# Side-chain changes in a minibinder against universal stress protein UspA

The starting design is a 68-residue minibinder with both strand and helical segments, and it cannot be placed with confidence on its target, the universal stress protein UspA from Natrialbaceae. All structures and outcomes here are computed from models of the interface, not measured.

Target sequence: MTDRVLVPYDGSEPATAALEYALDAHPDADITALYVIPIPELDLQRIDGPDLTPPVSEQAREYAAGVLEEATERATAADRTIDTATATGRPERRIVERAGEGYEYIVIGAHGRPLASRVLLGSVAERVVRQAPIPVTVVR

Starting design: PDHYIRDGALLIPLPRPGKPPITPVFRPGQDPERVLEFLDAHLADEPAEIAEAHRRALRRFEEAAAAQ

Each round makes one change to the binder and compares the result with the working design, the best-ranked sequence up to that point.

Round 1. T23->V replaces a hydroxyl with a methyl group in the binder's third strand. With the starting pose uncertain, no contacts can be assigned to the threonine. The variant ranks about the same and is not kept. Its placement is also unresolved.

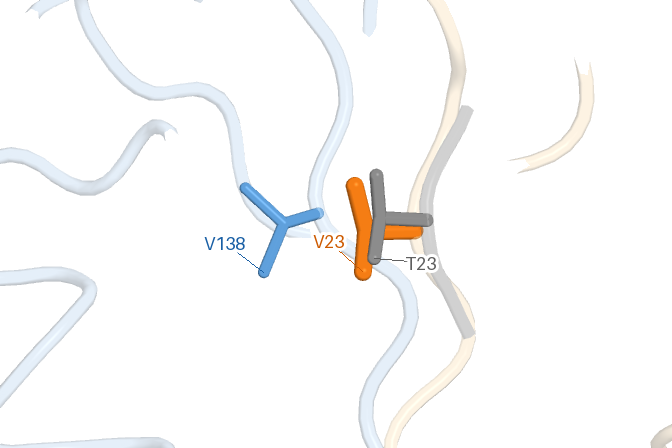
T23->V with target V138, showing the old side chain in gray, the new one in orange and the target in blue. Each close-up shows one of several predicted models, with close polar atoms joined by dashes; the text goes by what most predictions agree on, which may be fewer bonds.

Round 2. R16->G removes a long, positively charged side chain from a binder loop, again with no known partners. The change is predicted to be harmful. No reliable pose emerges, so added loop flexibility is only a possible cause.

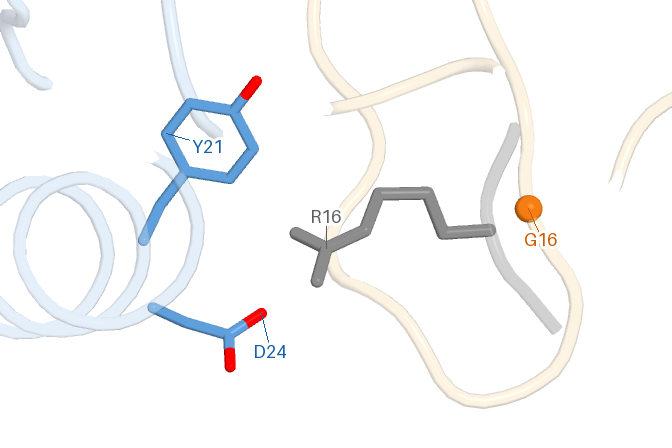
R16->G, shown with target Y21 and D24.

Round 3. R34->M exchanges an arginine in the binder's first helix, its contacts undefined, for a flexible, uncharged residue. This variant ranks worse. The lost charge may matter, but the complex is too uncertain to show how.

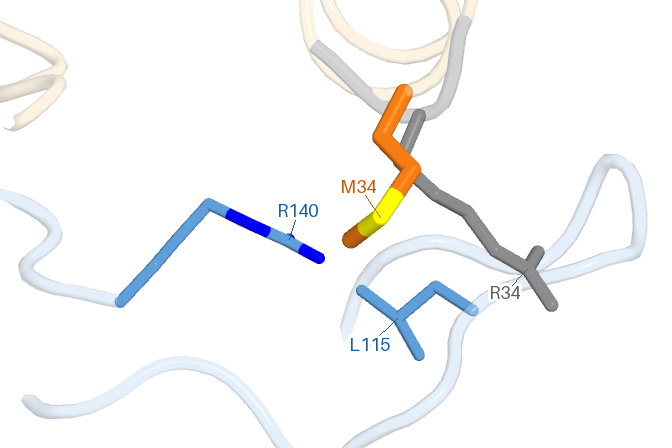
R34->M with target L115 and R140, the old binder superimposed on the new pose.

Round 4. Q30->V puts a short, branched, nonpolar residue in place of a binder loop glutamine whose partners are unresolved. It is expected to reduce affinity. There are no dependable contacts to explain the result.

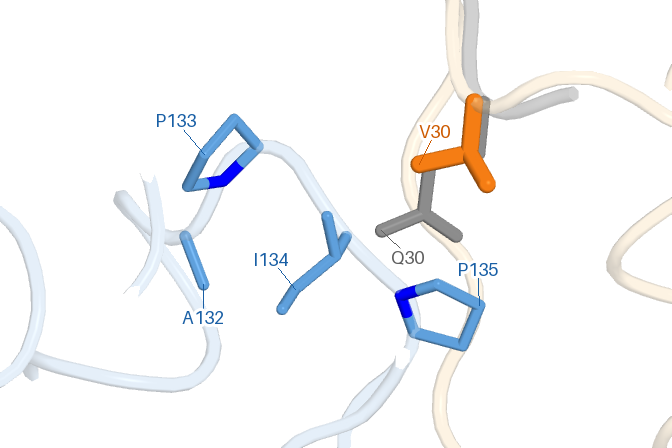
Q30->V with target A132, P133, I134 and P135.

Round 5. P20->E trades a binder loop proline, likewise without assigned contacts, for an acidic residue. A weaker binder is expected. The pose stays in doubt, though the proline ring may help to hold the loop in shape.

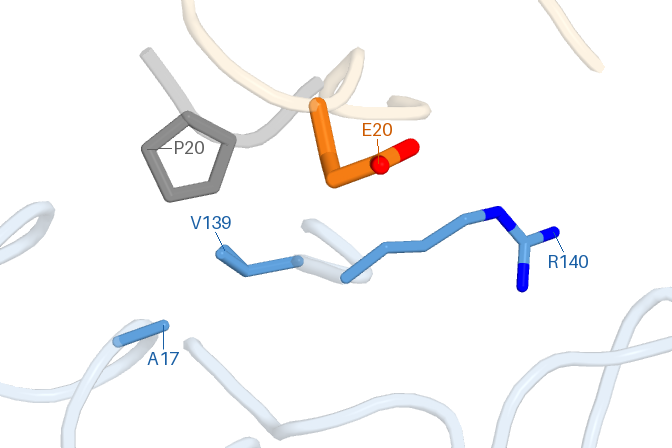
P20->E, drawn with target A17, V139 and R140.

Round 6. V25->F introduces an aromatic ring into the binder's third strand, where the valine's target neighbors are undetermined. The change is predicted to weaken binding. The ring cannot be located reliably against the target, and may simply be too bulky.

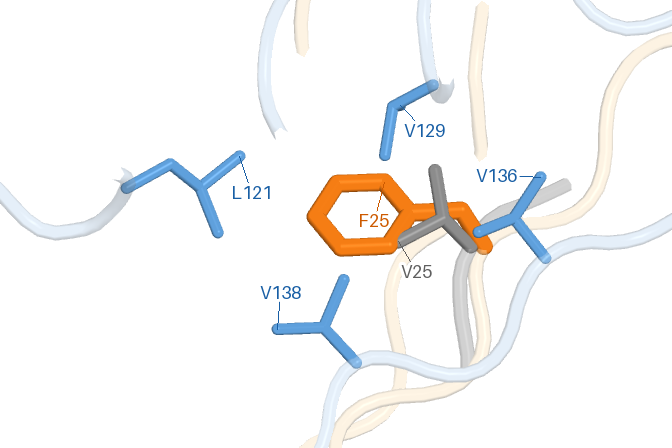
V25->F with target L121, V129, V136 and V138.

Round 7. V25->M replaces the same valine with a longer, unbranched side chain. It too ranks worse, with no settled pose. Together, the two variants suggest that this position prefers a compact, beta-branched residue, a shape well suited to strands.

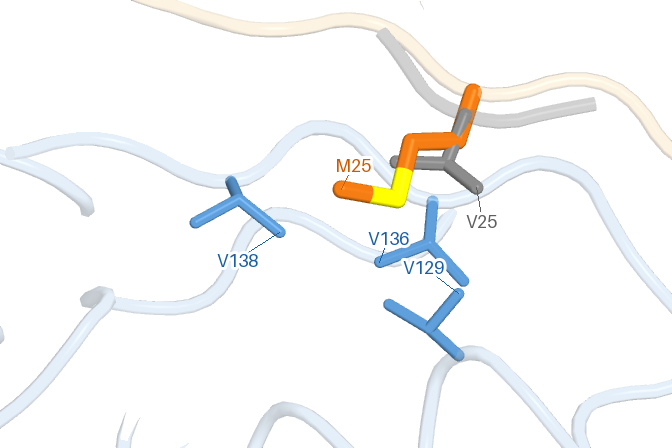
V25->M with target V129, V136 and V138.

Round 8. A41->I enlarges an alanine with no assignable contacts in the binder's first helix. The change is predicted to strengthen binding and enters the working design. The binder now takes a defined pose, with I41 resting against target A25, H26 and Y105. The larger hydrophobic side chain probably reaches a patch that alanine cannot fill, anchoring the helix.

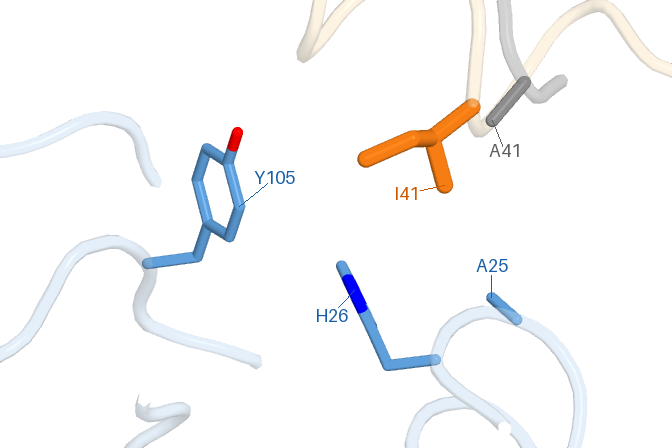
A41->I with target A25, H26 and Y105.

Round 9. E37->R reverses a charge one helical turn from binder I41, where the glutamate only grazes target Y105. The ranking is essentially unchanged, so the working design keeps E37. The arginine forms a salt bridge with target D3 and a hydrogen bond to target Y105, and the contacts do not explain why these bring no gain.

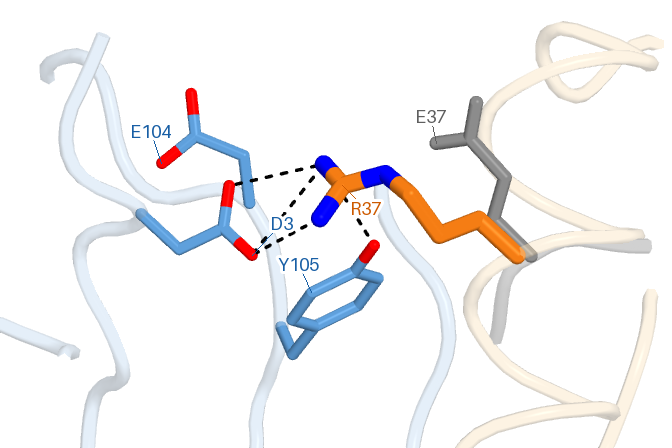
E37->R with target D3, E104 and Y105.

Round 10. R34->T shortens a binder helix residue that lies against target E104. The variant ranks far worse, and its position on the target becomes uncertain again. Threonine lacks arginine's reach and charge, both of which plausibly suit this acidic neighbor.

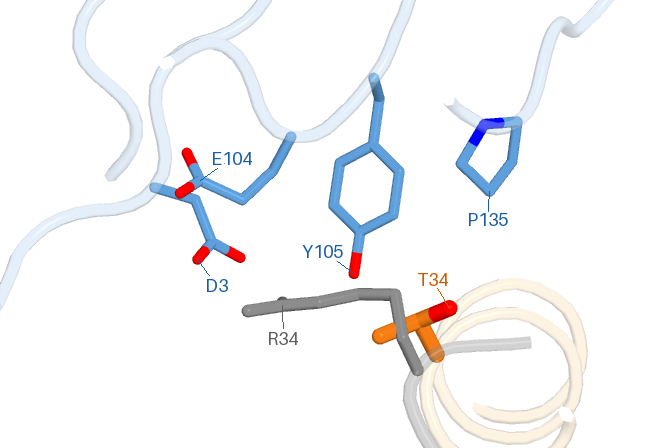
R34->T superimposed on the earlier design's pose, with target D3, E104, Y105 and P135.

Round 11. P24->L replaces a proline in the binder's third strand that lightly brushes target V136 and T137. The change is expected to reduce affinity and is dropped. Leucine packs against target V138, but the binder sits differently. The proline may therefore matter more for shaping the strand than for its own contacts.

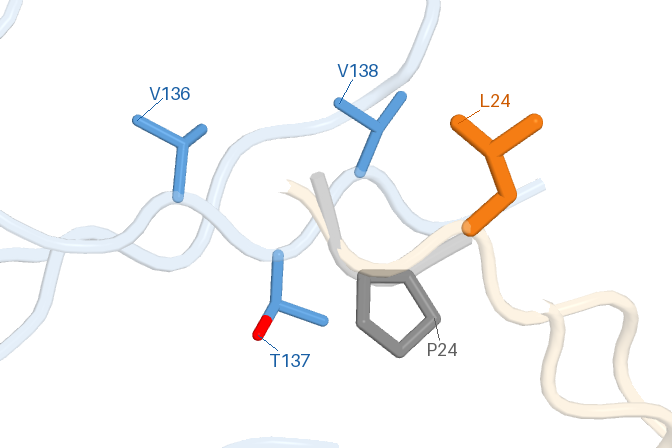
P24->L with target V136, T137 and V138.

Round 12. F26->M substitutes a slimmer, flexible side chain for a phenylalanine in the binder's third strand that has no consistent contact with the target. The result is expected to be a much stronger binder, and M26 joins I41 in the working design. Methionine makes no lasting target contact either. Elsewhere, however, binder I22 now meets target T137, and binder Q30 meets target P133 and I134. The effect appears indirect, perhaps through repacking within the binder.

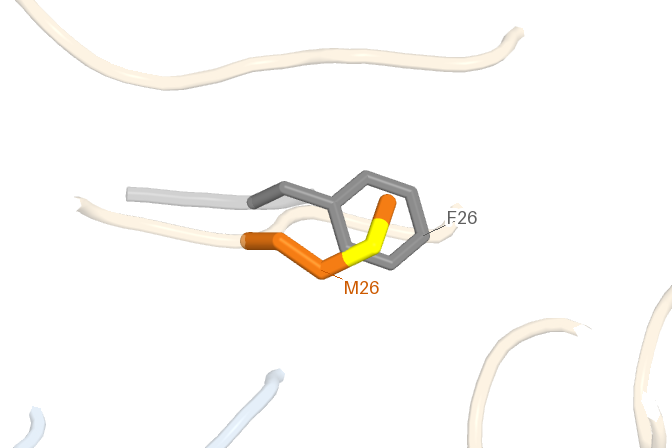
F26->M, with no target residue near enough to be drawn.

Round 13. E37->R is made again, now with M26 present in the binder and the glutamate still only skimming target Y105. This time it is predicted to strengthen binding greatly, and it is carried forward. As in round 9, R37 forms a salt bridge with target D3 and a hydrogen bond to target Y105. Binder R34 gives up salt bridges to target D3 and E104 while gaining packing against target Y105 and P135, and binder R27 loses a hydrogen bond to the backbone of target A132. Only binder position 26 distinguishes the two rounds, so the arginine's value seems to depend on how the rest of the interface is seated.

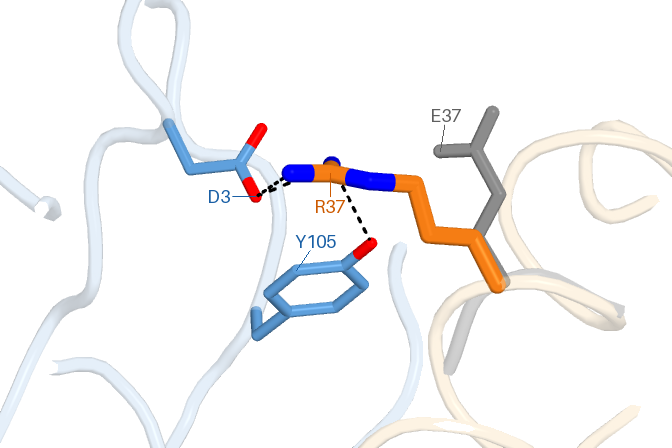
E37->R with target D3 and Y105.

Round 14. F38->V shrinks a residue of the binder's first helix whose ring lies against target Y105, P135, V136 and T137. The change is predicted to be very harmful. Valine reaches only target Y105, and binder I41 loses its own contact with that tyrosine. The ring probably fills a space that valine leaves partly empty.

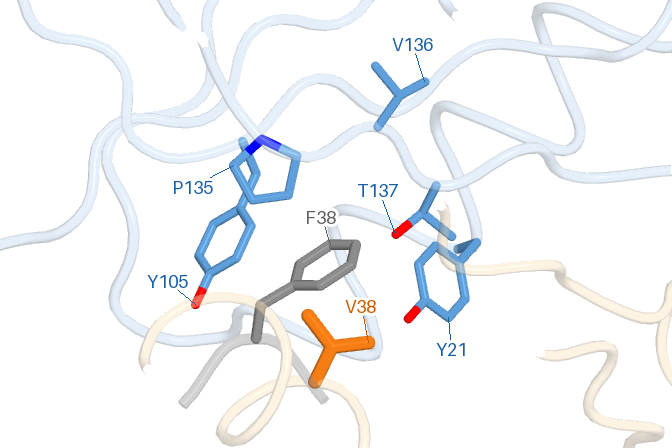
F38->V with target Y21, Y105, P135, V136 and T137.

Round 15. F38->Y adds a hydroxyl to the same well-packed ring. The variant ranks far worse. Tyrosine still lies against target Y105 and P135, and it hydrogen-bonds to target T137 and the backbone of target V136 and T137. However, binder Q30 parts from target P133, and binder R34 from target P135. Making room for the hydroxyl likely costs more in nearby packing than the new bonds return.

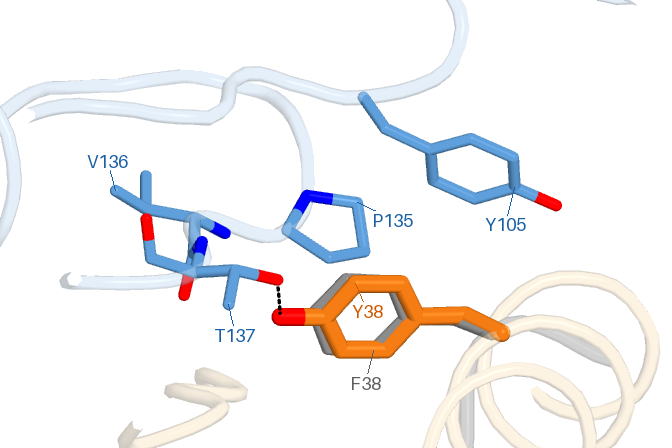
F38->Y with target Y105, P135, V136 and T137.

Round 16. R34->A truncates the binder arginine that now runs along target E104, Y105 and P135. A large drop in affinity is expected. Alanine makes only glancing contact with target Y105, and binder I41 separates from target A25. Losing the long side chain apparently loosens the helix's fit beyond the changed position.

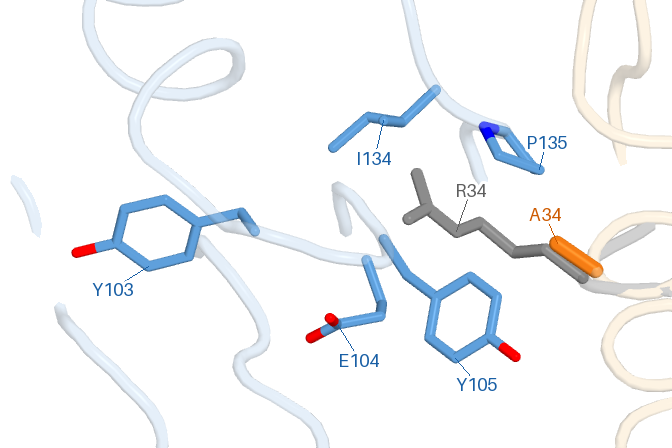
R34->A with target Y103, E104, Y105, I134 and P135.

Round 17. F38->W places a larger ring system where the binder's phenylalanine meets target Y105, P135, V136 and T137. It is predicted to weaken binding sharply. Tryptophan keeps those partners and adds a hydrogen bond to target T137, while binder D7 gains a salt bridge with target R130. Yet binder Q30 loses target P133, and binder R34 loses target E104 and P135. As with tyrosine, extra bulk seems to displace neighboring contacts.

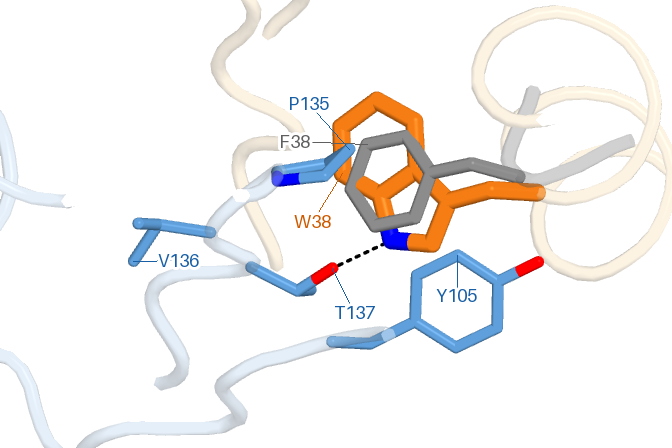
F38->W with target Y105, P135, V136 and T137.

Round 18. R34->F swaps the binder arginine lying on target E104, Y105 and P135 for a rigid, nonpolar ring. The variant ranks far worse and can no longer be placed reliably. Since methionine, threonine and alanine also rank below arginine, the position likely needs length and positive charge together.

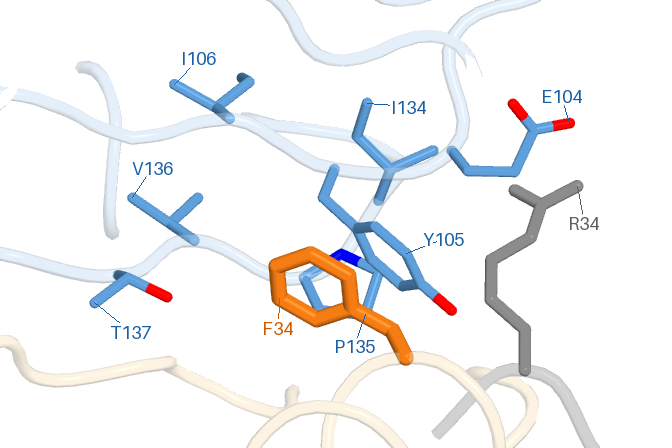
R34->F superimposed on the earlier design's pose, with target residues including E104, Y105 and P135.

The best design overall is that of round 13, carrying F26->M/E37->R/A41->I. It ranks far better than the start, and its interface is predicted with confidence.

Final design: PDHYIRDGALLIPLPRPGKPPITPVMRPGQDPERVLRFLDIHLADEPAEIAEAHRRALRRFEEAAAAQ

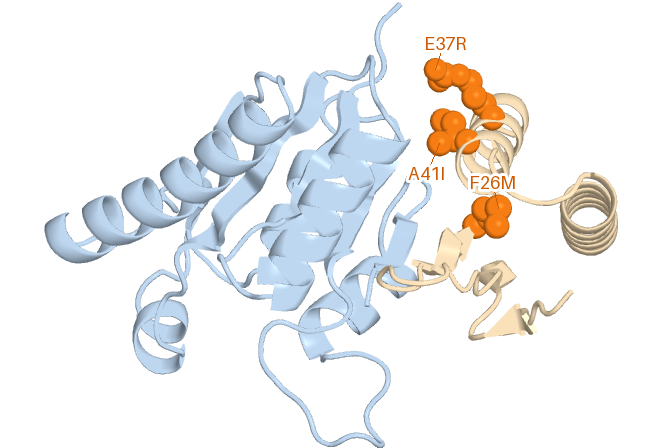
The whole final complex, with the target in pale blue, the binder in pale orange and side chains that differ from the start as orange spheres.

The predictions favor a binder that pairs with the target's C-terminal strand and lays a helix beside it. In the final model, binder P21, T23 and V25 make backbone hydrogen bonds to target R140, V138 and V136, respectively. Nonpolar side chains support this pairing, with binder I22 against target Y21, T137 and V139, and binder V25 against target V129. Around them, binder Q30 lies along target P133 to P135, binder H42 hydrogen-bonds to target Y21 and T137, and binder R6 forms a salt bridge with target E126. Binder positions 6, 21, 22 and 42 are not varied, so their roles rest on the model's contacts alone.

On the binder helix, the favored residues are isoleucine at 41 for the patch around target A25, H26 and Y105, phenylalanine at 38 between target Y105 and the C-terminal strand, and arginines at 34 and 37 near the acidic target residues E104 and D3. The benefit of binder R37 appears only with methionine at 26, a position with no stable target contact of its own.

The predictions disfavor shrinking or enlarging binder F38, even when hydrogen bonds are gained, and replacing binder R34 with an uncharged residue. Leucine in place of binder P24 also ranks worse. With less structural support, they argue against bulkier residues at binder position 25 and for keeping R16, P20 and Q30 in the binder's loops.